Client: What surface of the target does this minibinder cover?

Consultant: It lies across several strands of a DUF4387 domain-containing protein from the Terrabacteria group and over a neighbouring loop, a surface offering aromatic side chains and exposed backbone. All structures and binding outcomes here are computed, not measured.

Client: The target sequence is: MNTIEQTVKYIRSKNAGPFWLTIDAFCNSAEDTRKVADAFEREREFIAHTYKVKPEDILVFCLNDIQVAKVSFPRVPIEGSRDERDMHGGQQYVSLLDILC

The starting binder is: GLSESEKRIIKFAPRLYKRYLKKHYKDNGFTEEEVEANIKIFRKMLLNRNPEEQIELALYVLLYMARHDDDIDVDDYLFEDDDDEDFDFDHHH

Co-folded model of the target and the binder:
């Protein structure tokens, strides 16, 4: 059983608007794409806790045509005392690298 | 108490945001489902807030859009013109 980091060809995170984060895992095969997408779905509660979002607000996609497993969710910097300084969102995927798939 | 410009910002923020997302994220490989979910969540966040919190959220979103789209000018929404006839809107539905 491998981690997501060991399984994917390339992983990135990207802001989609002011409060939406998307993480794309580019995989080497359709089989790996499904494994990673299934891992995202299995770890929905962990992802929700990690990013401070509701589990039901997380979208998971298995885009077999282009071999991308995708997870997307809101990330709102306007929670009361919360002050978000990661303006790019480019390293947000790091928390997911150790997930087993 | 909100000012008239603040009321206008809150009223138009969801409409502007929908237009912004359709313009900017369709070409970047985002699914229609992601765009629609983002809009629904933004509306939900506004509904769950009191007026002062609503303006904070709407301004945050407006400023974000203005940073990423030169056609969006924050001043068009923050400052009321002495003569407000140029901004005539009606809402329908």
């Amino acid at each position: 059983m491998n981690t997501i980091e060991q399984t994917v060809k390339y992983i990135r995170s990207k802001n989609a608007g002011p409060f939406w984060l998307t993480i794309d895992a580019f995989c080497n095969s359709a089989e790996d794409t499904r494994k990673v997408a299934d891992a995202f779905e299995r770890e929905r509660e962990f992802i929700a806790h990690t990013y401070k979002v509701k589990p039901e607000d997380i979208l998971v996609f298995c885009l077999n045509d282009i071999q991308v497993a995708k997870v997307s969710f809101p990330r709102v910097p306007i929670e009361g005392s919360r002050d978000e300084r990661d303006m790019h969102g480019g390293q947000q995927y790091v928390s997911l690298l150790d997930i087993l798939c | 108490g909100l000012s008239e410009s603040e009321k206008r910002i809150i009223k138009f923020a969801p409409r502007l945001y929908k237009r912004y997302l359709k313009k900017h994220y369709k070409d970047n490989g985002f699914t229609e489902e992601e765009v629609e979910a983002n809009i629904k969540i933004f509306r939900k966040m506004l509904l769950n807030r009191n007026p002062e919190e609503q303006i904070e959220l709407a301004l945050y979103v407006l400023l974000y859009m203005a940073r990423h789209d030169d056609d969006i000018d924050v001043d068009d929404y923050l400052f009321e013109d002495d003569d407000d006839e140029d901004f005539d809107f009606d809402h329908h539905h």

How does the candidate E34→S/F42→N/M45→I fare?

Consultant: All three substitutions fall in binder helix 2. E34 rests against target F61 and hydrogen-bonds to S72, while binder F42 and M45 cover target F19, with M45 also reaching V76. Computed binding goes down sharply, and no reliable pose emerges. Shortening the polar contact and removing a ring beside F19 may both hurt, but their effects cannot be separated.

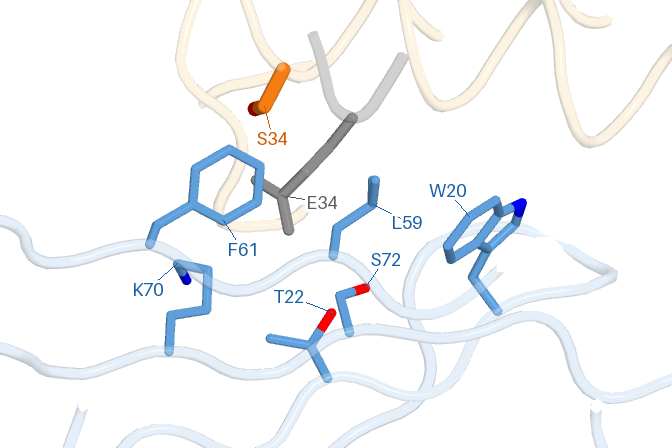
Binder E34→S near target T22, F61, K70 and S72, with the old side chain gray, the new one orange and target residues blue. Each close-up shows one of several predicted models, with close polar atoms joined by dashes; only those that persist from model to model count as bonds in the text.

Client: What about I41→Y on the starting design?

Consultant: Binder I41, in helix 2, touches target W20, D57 and P74. The predicted effect is strongly positive, making this the running best. The tyrosine meets target F19, W20 and P74, although binder M45 loses target V76. A broad ring probably suits this patch of aromatics and proline better than a branched side chain does.

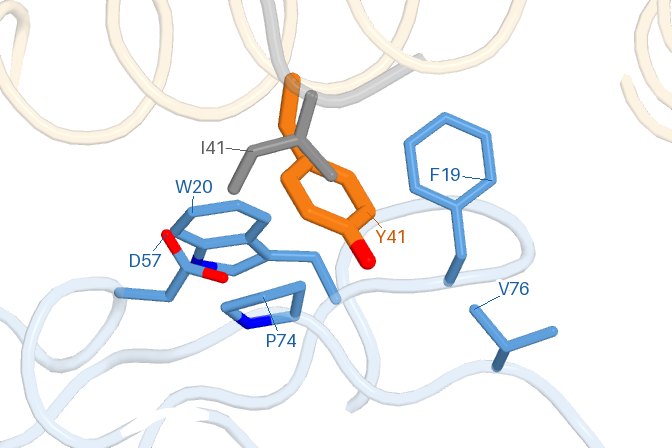
Binder I41→Y among target F19, W20, D57 and P74.

Client: Keeping Y41, what does A37→I/N38→V/F42→E do?

Consultant: In binder helix 2, A37 and N38 lean on target W20, N38 hydrogen-bonds to the backbone of target A16, and F42 contacts target F19. Computed binding goes down steeply, leaving the placement uncertain. Valine cannot make that side-chain hydrogen bond, glutamate brings charge to a hydrophobic patch, and isoleucine may crowd W20. Any of these could contribute.

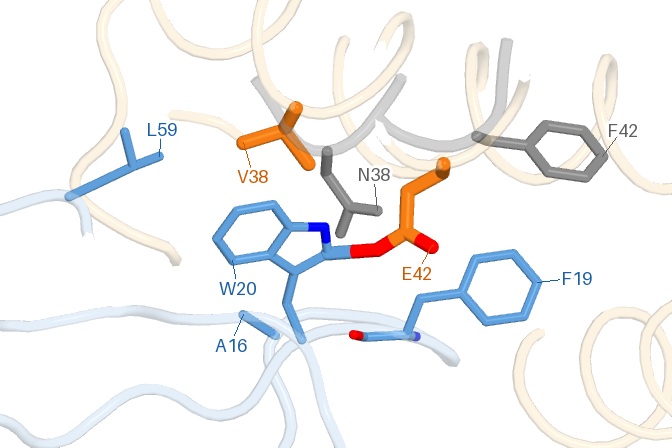
Binder N38→V/F42→E beside target A16, F19 and W20.

Client: And D27→K?

Consultant: Binder D27, in helix 1, has no lasting contact with the target. The predicted effect is about neutral, so the running best stands. Lysine finds no steady partner either, which may be why reversing the charge matters so little.

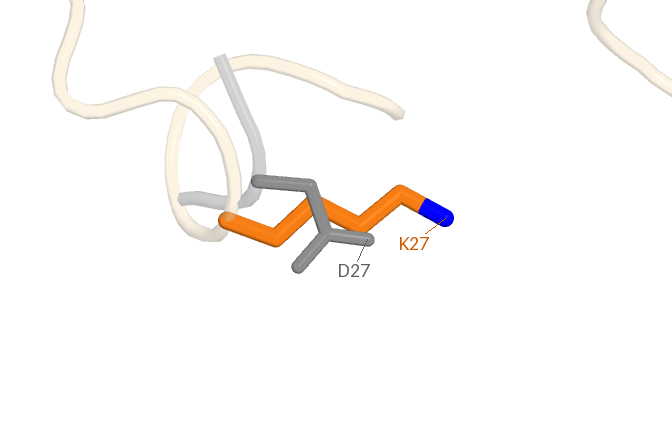
Binder D27→K, with no target residue near enough to be drawn.

Client: How about T31→Y/N38→L/F42→M?

Consultant: The binder's loop residue T31 touches target K70, N38 engages target A16 and W20, and F42 sits against target F19. This candidate has a large negative predicted effect, with no dependable binding arrangement. Leucine is close to asparagine in size but lacks its amide, so a lost backbone hydrogen bond is plausible, though the other substitutions could matter as much.

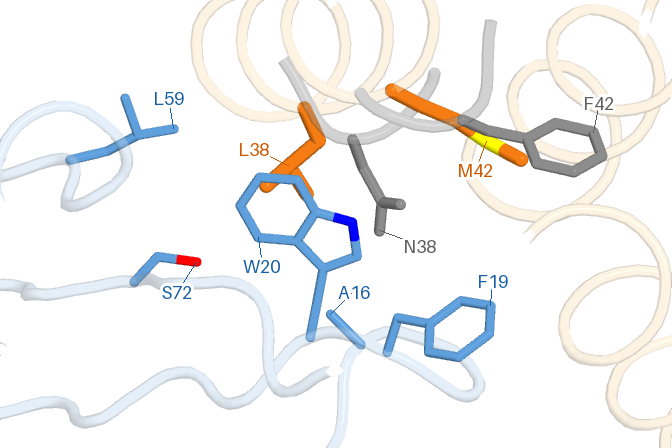
Binder N38→L/F42→M near target A16, F19 and W20.

Client: What happens with Y17→V?

Consultant: From binder helix 1, Y17 spans target G17, P18 and F19. Computed binding goes down a long way. Valine reaches only F19, and binder Y41 loses its own contact with that residue. The short side chain seems unable to cover the loop as the ring does.

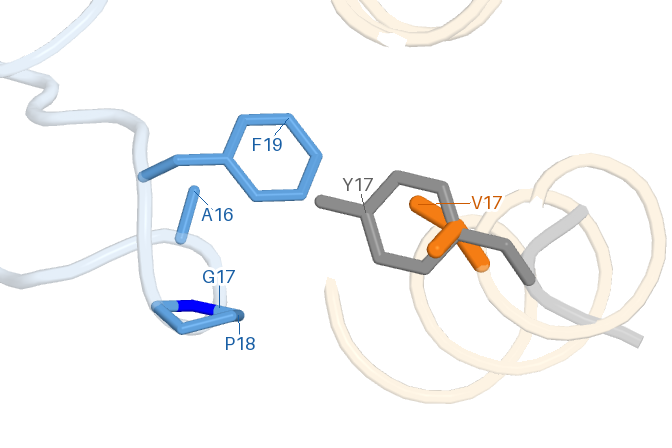
Binder Y17→V beside target A16, G17, P18 and F19.

Client: And the candidate E56→Q/L57→I?

Consultant: Both sit in binder helix 3, and neither steadily touches the target in the running best. Computed binding goes up, and the pair is carried forward. I57 now meets target I78, Q56 has no steady partner, and binder Y41 loses target F19. The added hydrophobic contact may help, but so might removing the charge, and neither substitution is tried alone.

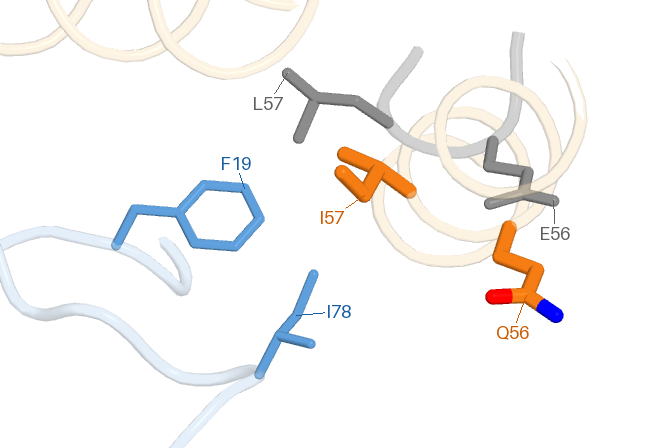
Binder E56→Q/L57→I with target F19 and I78.

Client: What does N38→F do by itself?

Consultant: Binder N38 still hydrogen-bonds to the target's A16 backbone and lies against W20. The predicted effect is strongly negative, and the binder cannot be placed with confidence. This time the loss belongs to position 38 alone. Phenylalanine removes the hydrogen-bonding group and probably overfills the space too.

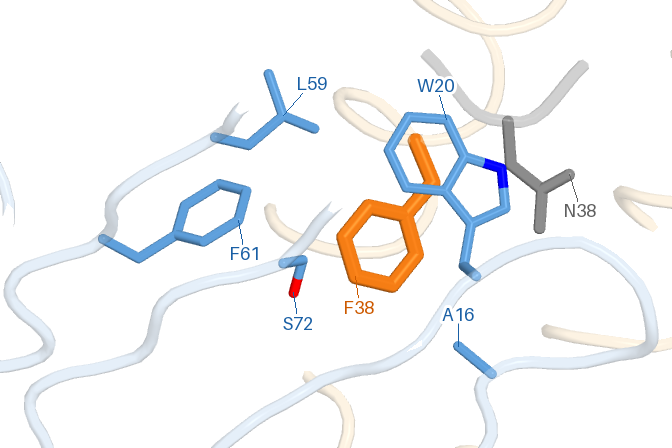
Binder N38→F among target A16, W20, L59, F61 and S72.

Client: What about Y17→N/Y41→L?

Consultant: In the running best, binder Y17 touches target P18, and binder Y41 touches target W20 and P74. Computed binding goes down heavily, without a trustworthy pose. The earlier single substitutions suggest that both positions benefit from a ring, but this candidate cannot apportion the loss.

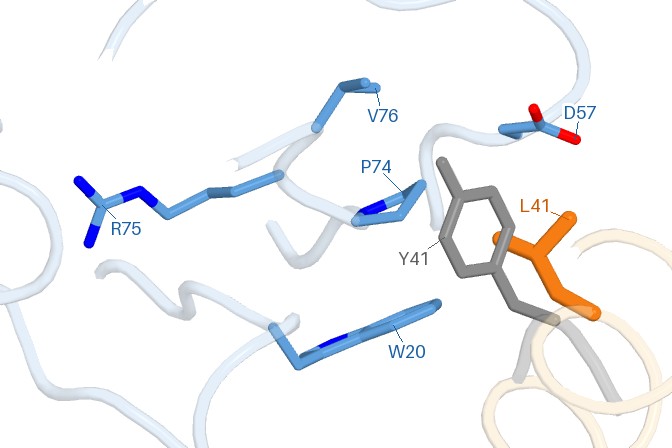
Binder Y41→L near target W20, D57 and P74, with the variant laid onto the earlier design's pose.

Client: How does F30→Y fare?

Consultant: F30, in the binder loop after helix 1, contacts target K14, N15, A16 and T22. The predicted effect is negative, so phenylalanine stays. Tyrosine keeps only A16, and binder Y25 loses both its contact with target A16 and its hydrogen bond to the G17 backbone. The extra hydroxyl may force the ring to sit differently, disturbing its neighbour.

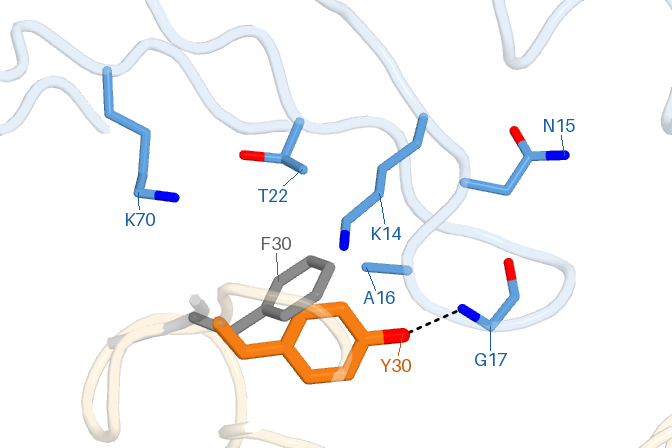
Binder F30→Y beside target K14, N15, A16 and T22.

Client: And G29→Q/N38→F?

Consultant: The backbone of binder G29, in that same loop, hydrogen-bonds to target K14 and K70, while N38 holds target A16 and W20. Computed binding goes down sharply, and the pose is unresolved. N38→F alone has a similar outcome, so this says little about glutamine at 29.

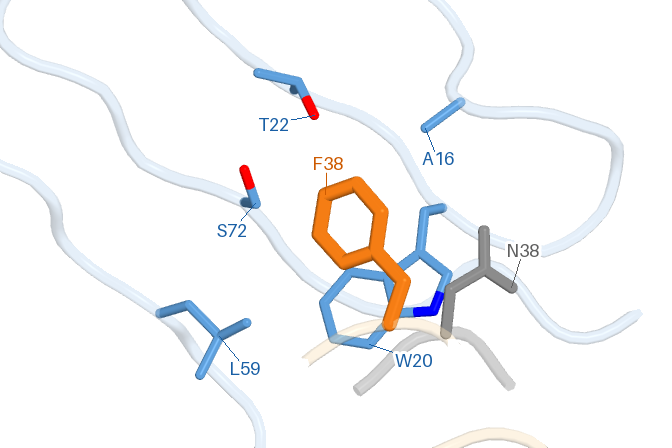
Binder N38→F near target A16, W20, T22 and S72.

Client: What comes of A37→P/M45→L?

Consultant: Binder A37 rests on target W20, and M45 on target F19. There is a large negative predicted effect. The pose shifts, with P37 meeting target L59 and L45 meeting target V76. Binder Y17 gains target F19, and binder N28 forms a backbone hydrogen bond with target G17, but binder Y25 loses target A16 and G17, and binder F30 loses target T22. Proline may distort helix 2, though leucine's share is unknown.

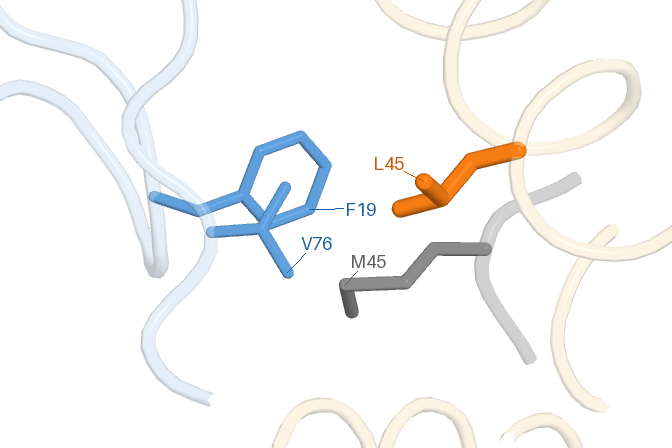
Binder M45→L with target F19 and V76.

Client: How about D27→A/F30→W/Y60→K?

Consultant: Binder D27 has no steady partner, and F30 touches target K14, N15, A16 and T22. Y60, in binder helix 3, lies against target P18 and F19. The predicted effect is positive, and this candidate becomes the running best.

K60 keeps both contacts and adds a salt bridge to target E84. Binder Y17 gains target G17 and a hydrogen bond to the A16 backbone, and binder I57 gains target F19. A27 still lacks a partner, W30 touches only target A16, and binder Y25 lets go of target A16 and G17. Those losses mirror F30→Y, so they cannot decide the outcome alone. Lysine, with its hydrocarbon stem and charged tip, may compensate, but the credit belongs to the whole set.

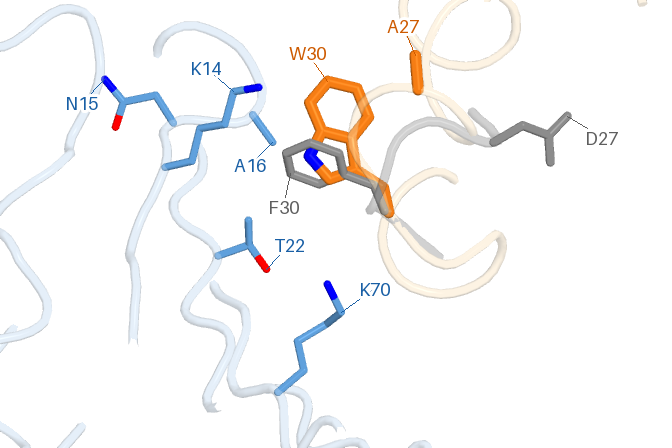
Binder D27→A/F30→W with target K14, N15, A16, T22 and K70.

Client: From there, what does Y25→L/W30→L/Y41→L do?

Consultant: Binder Y25, in helix 1, now has no steady contact. W30 touches target A16, and Y41 touches target W20 and P74. Computed binding goes down greatly. The binder moves: L25 remains unengaged, L30 only grazes target A16, T22 and K70, and L41 keeps target W20 but trades P74 for D57 and L59. Binder Y17 and A27 gain contacts, but T31 and E33 lose target F61, and E34 loses a hydrogen bond to target T22. Smaller side chains may fail to hold the binder in its former position on the strands.

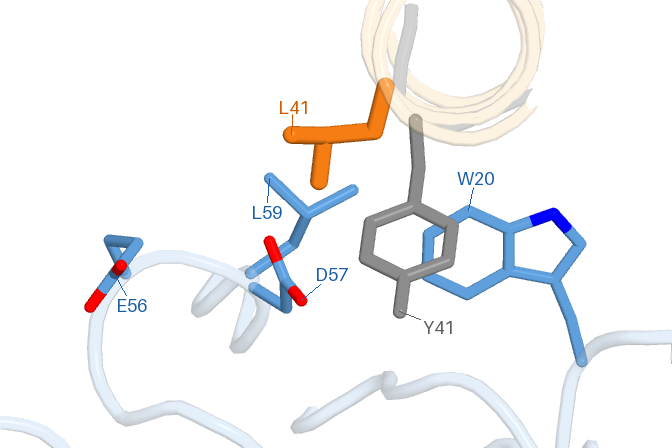
Binder Y41→L near target W20, D57 and L59, with the old binder laid onto the new pose.

Client: And N38→M/R49→F?

Consultant: Binder N38 bonds to the target's A16 backbone and touches W20, while R49, in the loop after helix 2, has no regular partner. The predicted effect is strongly negative. Methionine still touches A16 and W20 but without the hydrogen bond, and F49 merely brushes target V76. Binder Y17 also loses target G17, and K60 loses target P18. Together with the other substitutions at 38, this suggests that hydrophobic contact cannot replace the amide, although F49 may contribute.

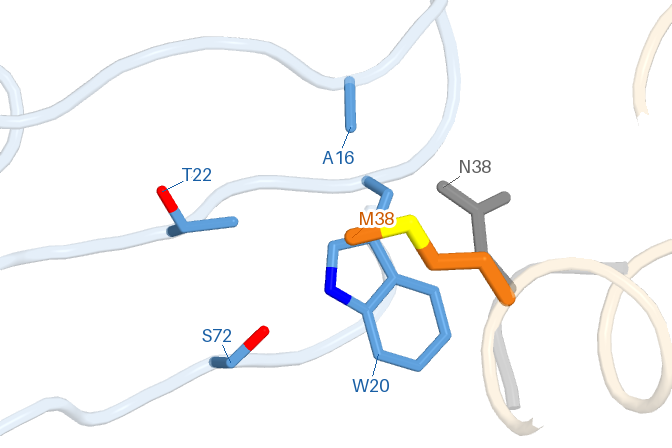
Binder N38→M among target A16, W20, T22 and S72.

Client: What about P51→E/Y64→W?

Consultant: Both are in binder helix 3. P51 makes no steady contact, while Y64 covers target G17 and P18 and hydrogen-bonds to the G17 backbone. Computed binding stays about level, so the running best is kept. E51 has no steady partner, and W64 loses the hydrogen bond but spreads across target A16, G17 and P18. Wider contact may offset the missing bond.

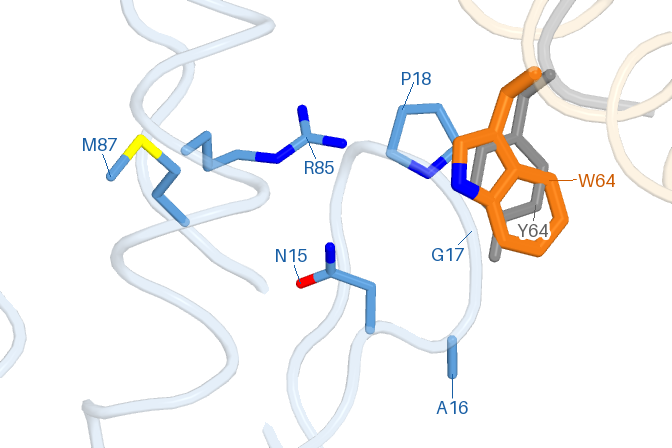
Binder Y64→W near target A16, G17, P18 and M87.

Client: Which design is best overall?

Consultant: The one carrying D27→A/F30→W/I41→Y/E56→Q/L57→I/Y60→K. Its computed binding is far better than the start's, and its interface is confidently predicted.

Its sequence is: GLSESEKRIIKFAPRLYKRYLKKHYKANGWTEEEVEANIKYFRKMLLNRNPEEQIQIALKVLLYMARHDDDIDVDDYLFEDDDDEDFDFDHHH

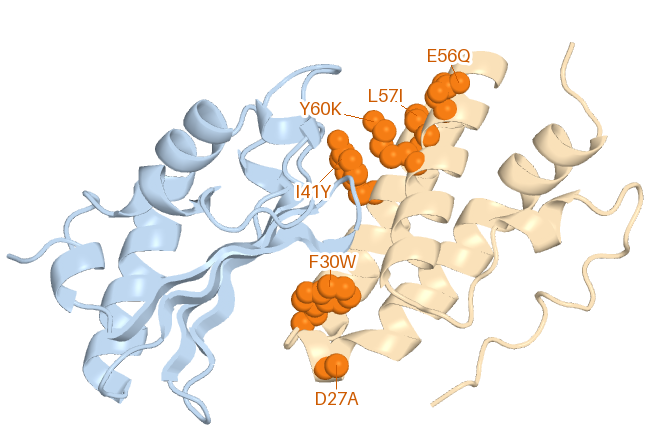
The whole final complex, with the target pale blue, the binder pale orange and side chains that differ from the start as orange spheres.

Client: So what does this target want from a binder?

Consultant: The predictions favor hydrophobic cover over target P18, F19 and W20, with hydrogen bonds to the adjacent backbone. The clearest preferences in the binder are asparagine at 38 for the target's A16 backbone, tyrosine at 41 against target W20 and P74, and tyrosine at 17 over the target loop.

Support for the rest comes mainly from contacts and combined substitutions. Binder F42, M45, I57 and V61 surround target F19, and a small A37 sits against target W20. Binder E34 pairs with target T22, S72 and K70, K60 reaches target E84, and aromatic rings at binder 30 and 64 cover target A16 through P18.

The predictions disfavor hydrophobic replacements at 38, valine at 17 and tyrosine at 30. With less certainty, they also argue against leucine at 41, giving up the ring at 42, and putting proline into helix 2.